Notebook on a 72-residue minibinder against an Acaryochloris Crp/Fnr-family regulator

The target was a transcriptional regulator of the Crp/Fnr family from Acaryochloris; the sequence used may be one domain of it.

Target sequence: MSQTQISPALSSFHWSQLLEEVYQGRQTYDYKRGFNIVLHSYDIWIVCRGIVQLHTSDGEGNEAILGLACPEMPFGLPLTQVYPYTATALTDVVLMRISQQELEQSPILAQGIQVQLNRRLQQTEALLALNLHRRVSERFQELLLLLAREIGEQVPNGCRIGARLTHQQIAGLIGATRVTATRILGELRKEGWLSIDKTRHIILHGSSIVDFQ

Starting binder sequence: MLEFNYDKDDDEQVEKFRSALRENPKEDWDEHAGDLMQQILKAARSTGDPERRRQAFRLLRRVFEAFRELEQ

Folding the sequences together gives this model.
Amino acid sequence: MSQTQISPALSSFHWSQLLEEVYQGRQTYDYKRGFNIVLHSYDIWIVCRGIVQLHTSDGEGNEAILGLACPEMPFGLPLTQVYPYTATALTDVVLMRISQQELEQSPILAQGIQVQLNRRLQQTEALLALNLHRRVSERFQELLLLLAREIGEQVPNGCRIGARLTHQQIAGLIGATRVTATRILGELRKEGWLSIDKTRHIILHGSSIVDFQ
Amino acid sequence: MLEFNYDKDDDEQVEKFRSALRENPKEDWDEHAGDLMQQILKAARSTGDPERRRQAFRLLRRVFEAFRELEQ
């Protein structure tokens, strides 16, 4: 008796099939690390490769990091009410562009984007929840665990975070000064909780990563 | 050729940006806008002067608005 029902891969089939169809004949856009990615009123960017950092600012000199768009994640002006909203390539990136109209006319594309928007929501809530930790060092560690989950790569001695964040960028995410972020990074390194490889990427060591899987 | 400068009038810089876009095909607009916005952001992040920082972020908002208006 066969158990050939609709497989668990049906949802991944929809997104994988759509990605193949979307890549076929669609222009991609390359941005070098550090470059600003222009956002459009009626179009959504989708990350094909690399990591994009999302920002806002106000007229008082304040700036905030809103999150990261990782591979397969969408970002863009139709997906936010934050103003102004800017995007920077955190690594070299490859993007493709989808119009709001195209999204509204394709249920399969809309379903695939919804899955990826859930990933964006989960990240956003995790970043907000960092504020529950009263100690900056705890916020720092929780941030690194979140980044390892989102953009981590398994290596022999732990999990390598796939983007180089500056100490100022880390400080902004955890509500601390750059000096404080630098000090805590040094303490965690001295304790052996993390190391920094030759390309200046953070590697989280040991069982702390397993505890969050 | 757009260059951000704290000492230039903000209205003039925005109008120069609008003119640069109007004079170029739309496929070049991302490069012009992205370059100017990147310059403004780098300047805002590097200055120690609070007034210059506020000016840079206000100009960024105006460039952002101008781009969206021209796109429509």

Every structure and every binding outcome below was computed by a prediction model; none of it was measured at the bench.

The first variant made four edits to the starting design, which served as the first reference: Leu41 to Ser, Arg58 to Asn, Phe67 to Tyr and Arg68 to Leu. Leu41, on the binder's second helix, lightly contacted the target's Asn36, Glu63 and Thr86. The other three sat on the third helix, where Arg58 grazed the target's Gly59, Phe67 lay against its Val38 and His40, and Arg68 rested on its Leu77. Taken together, the four edits were predicted to bind the target far less tightly than the reference. The model could not place the variant with confidence, so there were no new contacts to read and no way to single out one edit. The reference stayed.

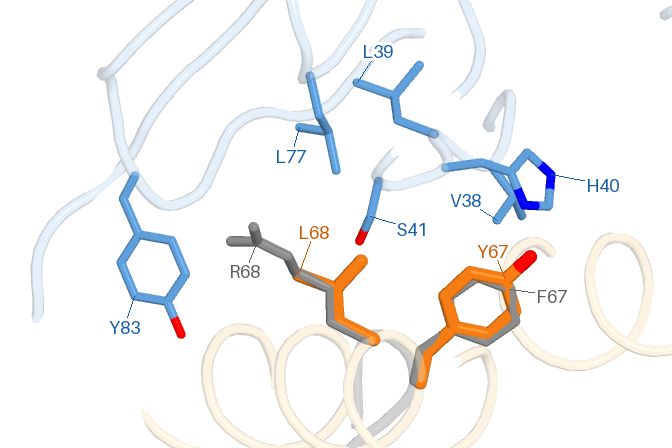
Close-up of Arg68 to Leu and Phe67 to Tyr, laid onto the earlier design's pose, with the old side chains gray, the new ones orange and the target's Val38, Leu39, His40, Ser41, Leu77 and Tyr83 blue. Only one of the repeated predictions is pictured each time, with dashes for its possible hydrogen bonds; the text goes by what most predictions agree on, which may be fewer bonds.

The next variant had a single edit on the second helix, Arg45 to Gln. Arg45 formed a salt bridge with the target's Glu63. Relative to the reference, the edit was predicted to bind much worse, again without a trustworthy placement. Gln is polar but uncharged, so the likely reason is the loss of a positive charge opposite an acidic residue.

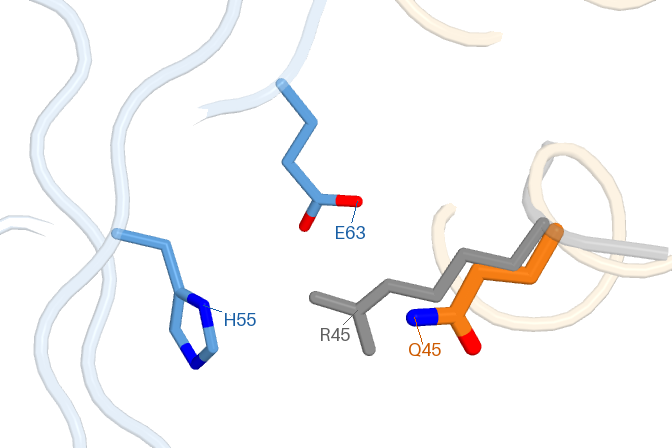
Close-up of Arg45 to Gln, laid onto the earlier design's pose, with the target's His55 and Glu63.

Arg45 to Gln then came back with three third-helix edits: Arg53 to Gln, Leu60 to Phe and Phe64 to Met. Arg53 lay on the target's Gly61 and hydrogen-bonded to its backbone, Leu60 made slight contact with Ser57, and Phe64 sat against the target's Leu77, Tyr83, Pro84 and Tyr85. On the predictions, I'd call this combination a clear loser for binding the target. Its placement was unreliable. Arg45 to Gln had already looked harmful alone, which may be enough to explain the result; the other three edits could not be judged.

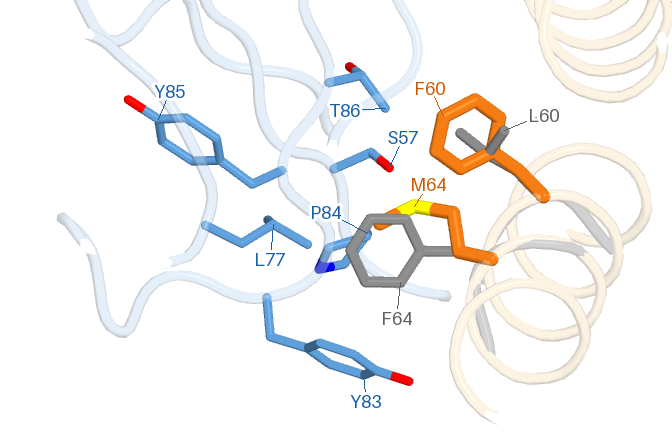
Close-up of Phe64 to Met and Leu60 to Phe, laid onto the earlier design's pose, with the target's Ser57, Leu77, Tyr83, Pro84, Tyr85 and Thr86.

Another four-edit variant carried Gly34 to Glu and Met37 to His on the second helix, with Phe57 to Asn and Arg61 to Trp on the third. Gly34 and Met37 touched the target only lightly, around Asn36 and, for Gly34, Val38. Phe57 was in fuller contact with the target's Ser57, Gly61 and Glu63, and Arg61 lay on its Tyr83. Introduced into the reference, the set produced a large predicted loss in binding, and the model found no dependable pose. Replacing the large, nonpolar Phe57 with a small polar residue may have contributed, but the edits were not separated.

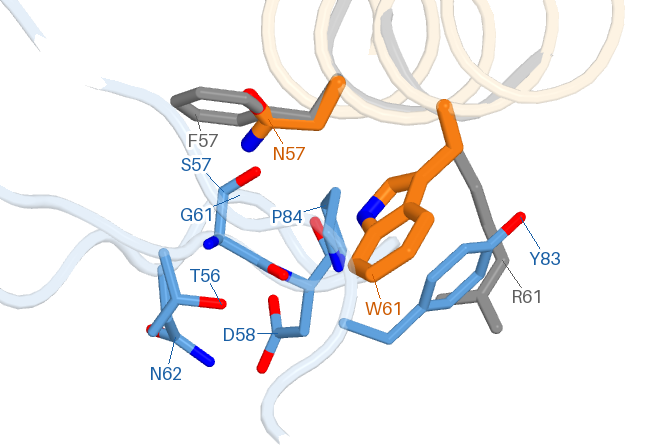
Close-up of Phe57 to Asn and Arg61 to Trp, laid onto the earlier design's pose, with the target's Thr56, Ser57, Asp58, Gly61, Asn62, Tyr83 and Pro84.

Arg68 to His was tried by itself. Arg68, on the third helix, rested on the target's Leu77. Taken alone, the edit was predicted to bind the target more tightly than the reference, and it was carried forward. His68 kept the contact with Leu77, while the binder's Arg45 gained a hydrogen bond to the target's His55. The smaller aromatic ring may simply suit this spot better than the long charged chain, though the contacts changed too little to prove it.

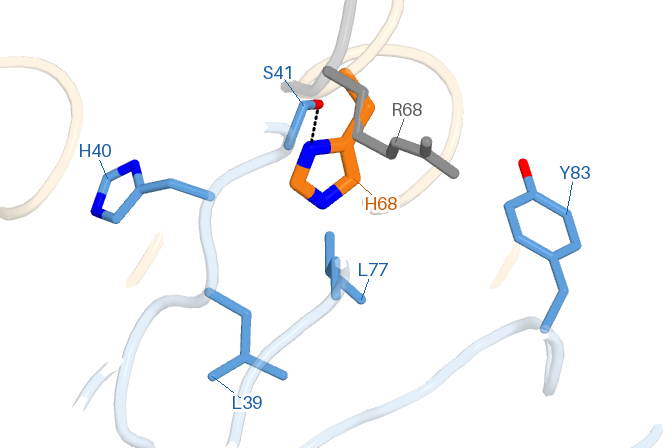
Close-up of Arg68 to His with the target's Leu39, His40, Ser41, Leu77 and Tyr83.

With His68 in the reference, Arg61 to Phe was tested. Arg61 lay against the target's Tyr83 and Pro84 and hydrogen-bonded to the backbone of Tyr83. Relative to the reference, the edit was predicted to bind far worse, with no firm placement. Phe could offer an aromatic surface but not the side-chain hydrogen bond, which is a plausible reason for the loss.

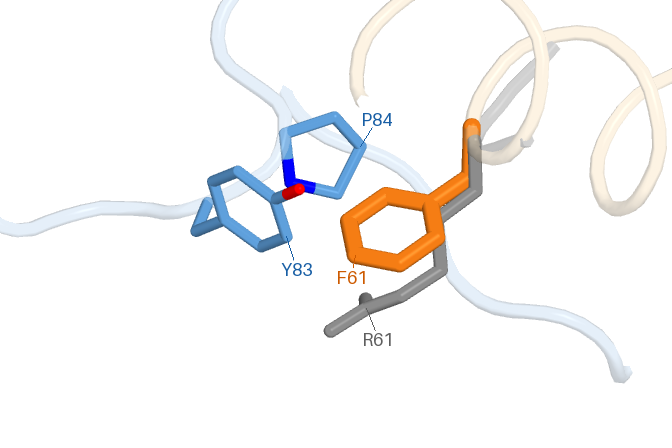
Close-up of Arg61 to Phe, laid onto the earlier design's pose, with the target's Tyr83 and Pro84.

The following variant paired Arg45 to Tyr with Leu60 to Phe. Arg45 now held both the salt bridge to the target's Glu63 and the hydrogen bond to His55; Leu60 lightly touched Ser57 and Thr86. I'd call the pair a heavy loser for binding the target, as far as the model can tell, and its pose was uncertain. Tyr, like Gln before it, lacks the positive charge that faced Glu63, which fits the result, though Phe60 may have shared in it.

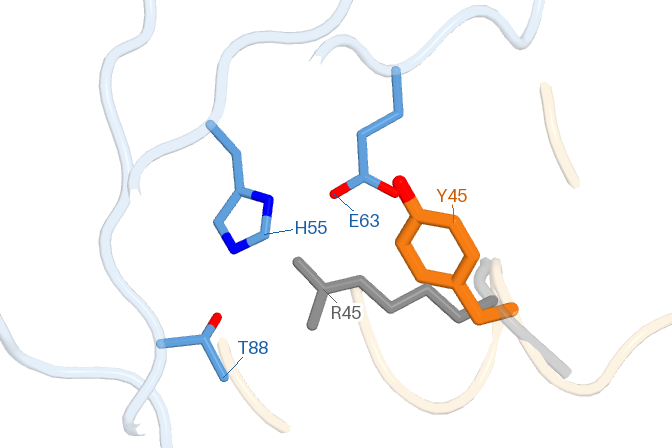
Close-up of Arg45 to Tyr, laid onto the earlier design's pose, with the target's His55, Glu63 and Thr88.

Asp30 to Asn and Arg54 to Lys came next. Asp30, on the second helix, touched the target's Val38, hydrogen-bonded to His40 and formed a salt bridge with Arg97. Arg54, on the third, lay over the target's Glu60. Introduced into the reference, the pair produced a large predicted loss in binding, with no pose to trust. Asn is close to Asp in size but carries no charge to pair with Arg97, whereas Lys keeps the charge of Arg. That makes Asp30 to Asn the likelier culprit, not a proven one.

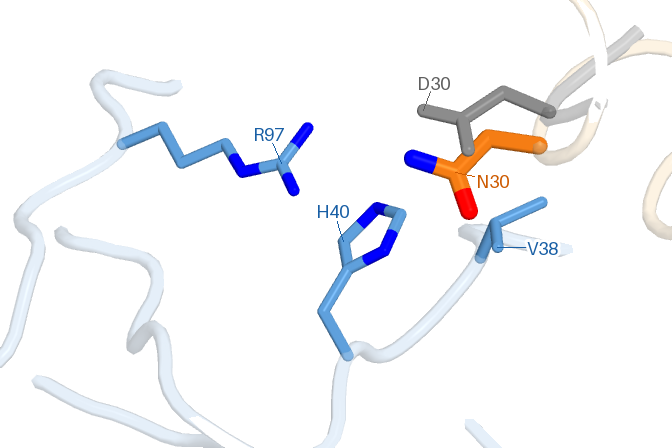
Close-up of Asp30 to Asn, laid onto the earlier design's pose, with the target's Val38, His40 and Arg97.

Arg54 to Glu was then made alone, at the position lying over the target's Glu60. Taken alone, this edit was predicted to bind the target much less tightly than the reference, and the complex was not placed reliably. The probable reason is that it set one negative charge near another.

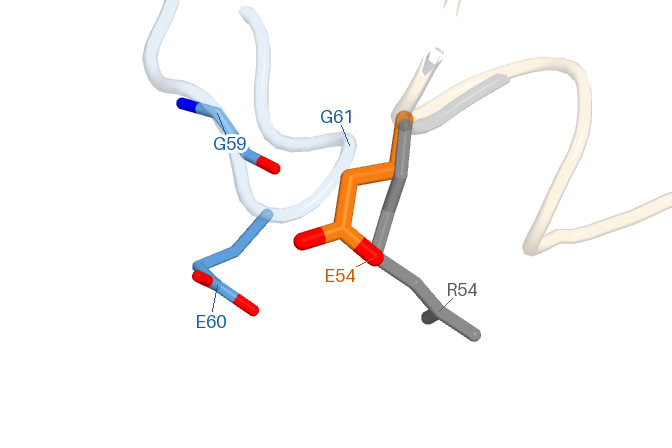
Close-up of Arg54 to Glu, laid onto the earlier design's pose, with the target's Gly59, Glu60 and Gly61.

A broader variant combined Gly34 to Met, Phe57 to Arg, Arg61 to Tyr and Glu65 to Asp. Gly34 made slight contact with the target's Asn36 and Val38; Phe57 covered Ser57, Gly61 and Glu63; Arg61 held Tyr83 and Pro84; and Glu65 touched Tyr83 and hydrogen-bonded to it. Relative to the reference, the combination was predicted to bind far worse, again with no usable pose. Arg61 to Phe had failed alone, so losing Arg61 may have mattered here too, but the other edits remained unresolved.

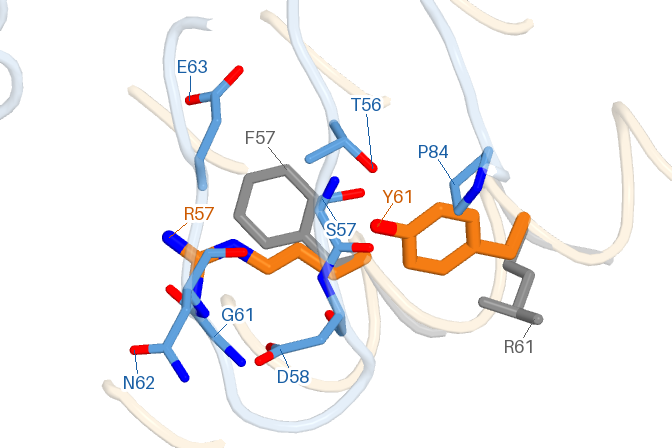
Close-up of Phe57 to Arg and Arg61 to Tyr, laid onto the earlier design's pose, with the target's Thr56, Ser57, Asp58, Gly61, Asn62, Glu63 and Pro84.

Next came Leu41 to Ile, Leu60 to Phe, Phe64 to Tyr and Glu71 to Leu. Leu41 and Leu60 were both in light contact, Phe64 lay among the target's Leu77, Tyr83, Pro84 and Tyr85, and Glu71, near the end of the third helix, hydrogen-bonded to His40 and Ser41. I'd call the set a loser for binding the target, by a plain predicted margin. This time the pose was readable. Phe60 rested on Thr86, and Tyr64 gained a hydrogen bond to the backbone of Tyr85 but left Leu77. Leu71 kept only a faint touch on Ser41. A nonpolar Leu cannot replace the hydrogen bonds of Glu71, which may account for part of the loss.

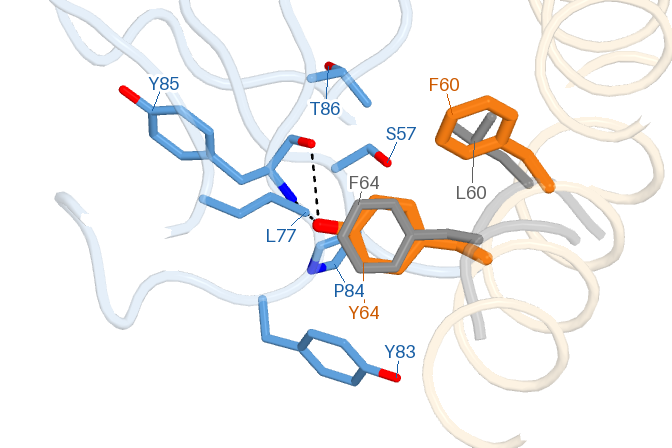
Close-up of Phe64 to Tyr and Leu60 to Phe with the target's Ser57, Leu77, Tyr83, Pro84, Tyr85 and Thr86.

Met37 to Leu was a single, conservative edit on the second helix, where Met37 only brushed the target's Asn36. Introduced into the reference, it produced a large predicted loss in binding and no confident placement. So slight a contact does not explain so large a drop, and I left the cause open.

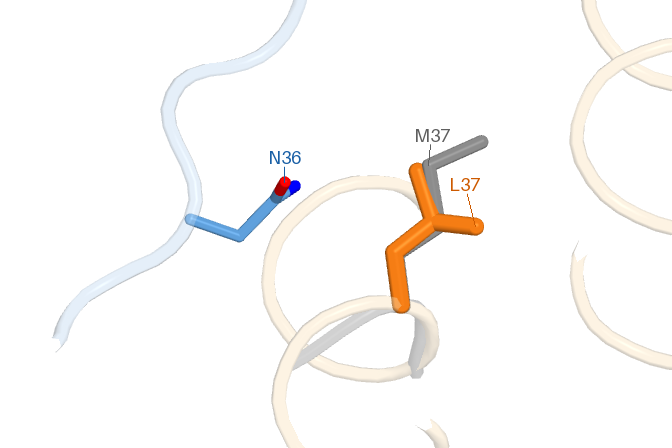
Close-up of Met37 to Leu, laid onto the earlier design's pose, with the target's Asn36.

The next variant joined Gln38 to Thr with Glu71 to Thr. Gln38, on the second helix, lay on the target's Phe35 and hydrogen-bonded to the backbone of Asn36; Glu71 held His40 and Ser41. Taken together, the two edits were predicted to bind the target less tightly than the reference. Thr38 shifted to Asn36 and left Phe35, and Thr71 kept only a hydrogen bond from its own backbone to Tyr42. Contacts by Arg61, Glu65 and His68 also fell away. Thr is shorter than either residue it replaced, which may explain the lost reach.

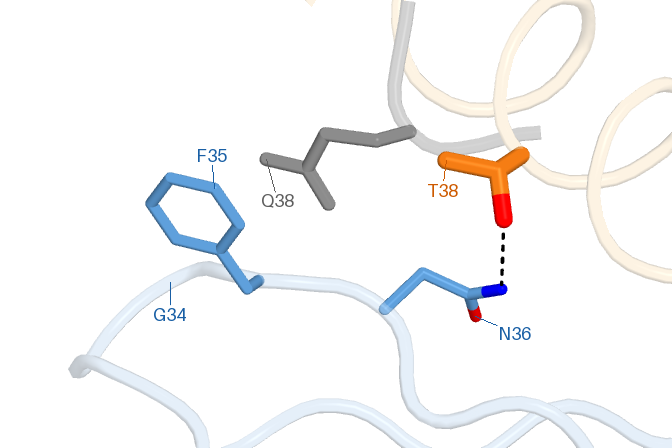
Close-up of Gln38 to Thr with the target's Gly34, Phe35 and Asn36.

Asp30 to Tyr and Glu65 to Trp were tried as a pair. Asp30 still bridged to the target's Arg97 and hydrogen-bonded to His40, and Glu65 still hydrogen-bonded to Tyr83. Relative to the reference, the pair was predicted to bind far worse, without a settled pose. Tyr, like Asn, carries no negative charge for Arg97, a likely part of the cause, although Trp65 was not tested apart from it.

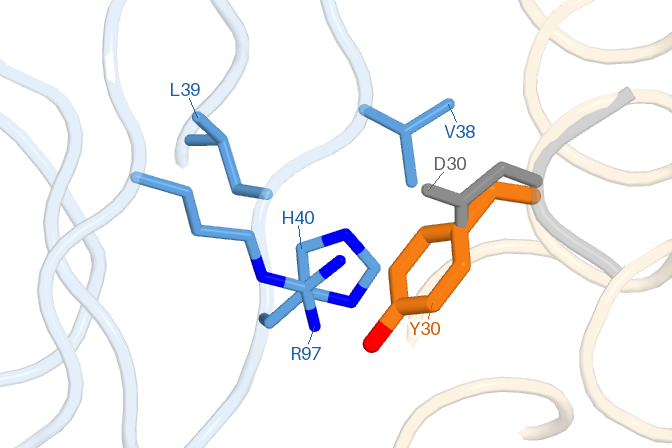
Close-up of Asp30 to Tyr, laid onto the earlier design's pose, with the target's Val38, Leu39, His40 and Arg97.

Then Gln38 to Asn was combined with Phe67 to Tyr. Gln38 made the contacts already described, and Phe67 lay on the target's Val38. I'd call the pair a winner for binding the target, on prediction, and both edits were carried forward. Asn38 kept the hydrogen bond to the backbone of Asn36 and settled on that residue, while Tyr67 reached both Val38 and His40. Glu71 lost its hydrogen bond to His40 but gained contact with Ser41. Tyr keeps the aromatic ring of Phe and adds a polar group, which may suit a patch holding both Val and His; the share of each edit is unknown.

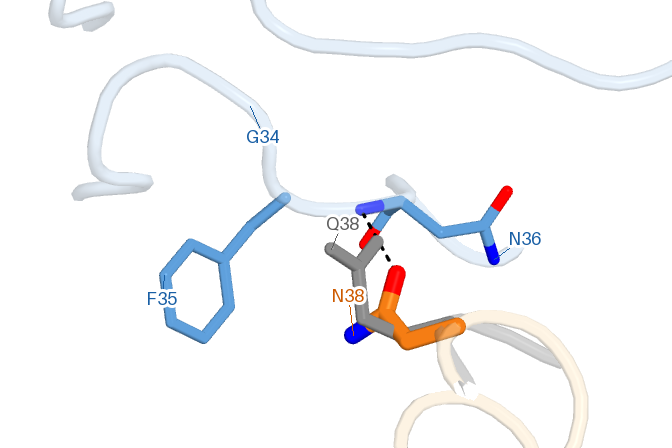
Close-up of Gln38 to Asn with the target's Gly34, Phe35 and Asn36.

On that new reference, four edits were made: Glu3 to Lys, Asp28 to Glu, Arg54 to Lys and Phe64 to Ile. Glu3, in a loop, and Asp28, on the second helix, had no steady contact with the target. Arg54 lay over Glu60, and Phe64 over Leu77, Tyr83, Pro84 and Tyr85. Introduced into the reference, the set produced a predicted gain in binding, and all four were carried forward. Lys54 stayed on Glu60 and now formed a salt bridge with it, a likely contributor. Ile64 kept only Tyr83, so its own effect is unclear. His68 gained a hydrogen bond to the backbone of Leu39.

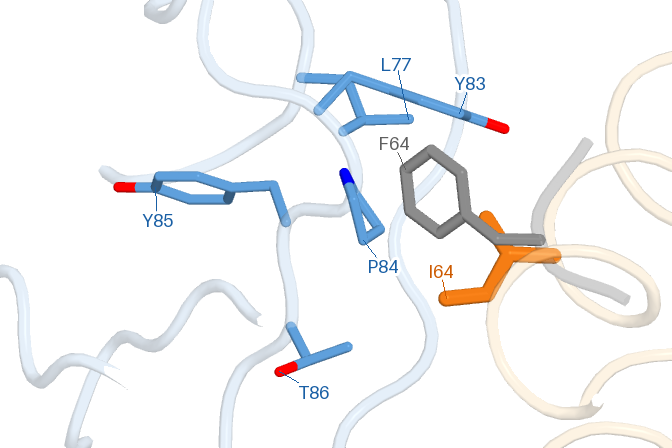
Close-up of Phe64 to Ile with the target's Leu77, Tyr83, Pro84, Tyr85 and Thr86.

Glu65 to Arg was tested alone on the updated reference, where Glu65 lay against the target's Tyr83. Taken alone, the edit was predicted to bind the target about as tightly as the reference, so it was not adopted. Arg65 still lay on Tyr83. The backbone of Arg61 gained a hydrogen bond to Tyr83, while Ile64 lost its contact there. Either long side chain can probably cover the Tyr ring, whatever its charge.

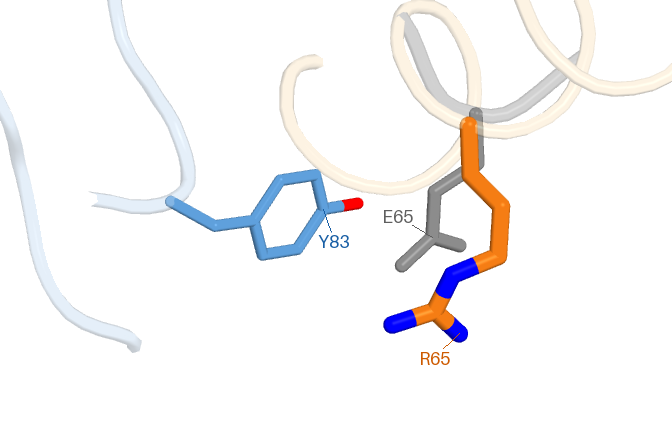
Close-up of Glu65 to Arg with the target's Tyr83.

The best design was therefore the reference carrying Lys3, Glu28, Asn38, Lys54, Ile64, Tyr67 and His68, predicted to bind far better than the starting design.

Final binder sequence: MLKFNYDKDDDEQVEKFRSALRENPKEEWDEHAGDLMNQILKAARSTGDPERRKQAFRLLRRVIEAYHELEQ

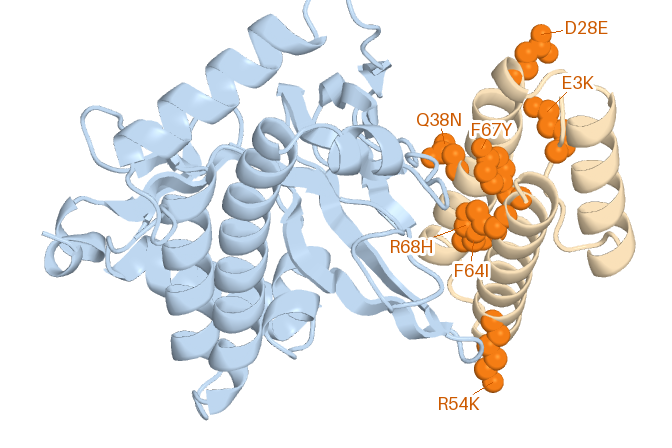
The whole final complex, with the target pale blue, the binder pale orange and the side chains that differ from the start shown as orange spheres.

What this target wants from a binder, as the predictions favor it, is first of all matched charge. Position 45 should stay Arg, facing the target's Glu63; Gln failed there alone, and Tyr failed in company. Position 54 should be positive, facing Glu60: Lys appeared in the best design, and Glu was strongly disfavored. Position 30 should probably stay Asp for Arg97 and His40, since both uncharged replacements fell in losing pairs. Arg61 is best kept against Tyr83 and Pro84; Phe failed alone, and Trp and Tyr failed within larger sets.

Around Val38 and His40 of the target, an aromatic residue at position 67 fits, with Tyr favored alongside Asn38, though Tyr67 also appeared in the losing first set. A short polar Asn at 38 can hold the backbone of Asn36. His suits position 68, near Leu77 and Leu39. Glu71 seems worth keeping for Ser41, and Phe57 for Ser57, Gly61 and Glu63, but their replacements were only tried in groups. Position 64 accepted Ile in a winning set, and position 65 tolerated Glu or Arg.

The things to avoid are removing or reversing the charges that face Glu63 and Glu60, and probably the one facing Arg97. Met37 is also best left alone, for reasons the contacts do not show. Phe at position 60 appeared only in losing combinations, so it is doubtful rather than ruled out.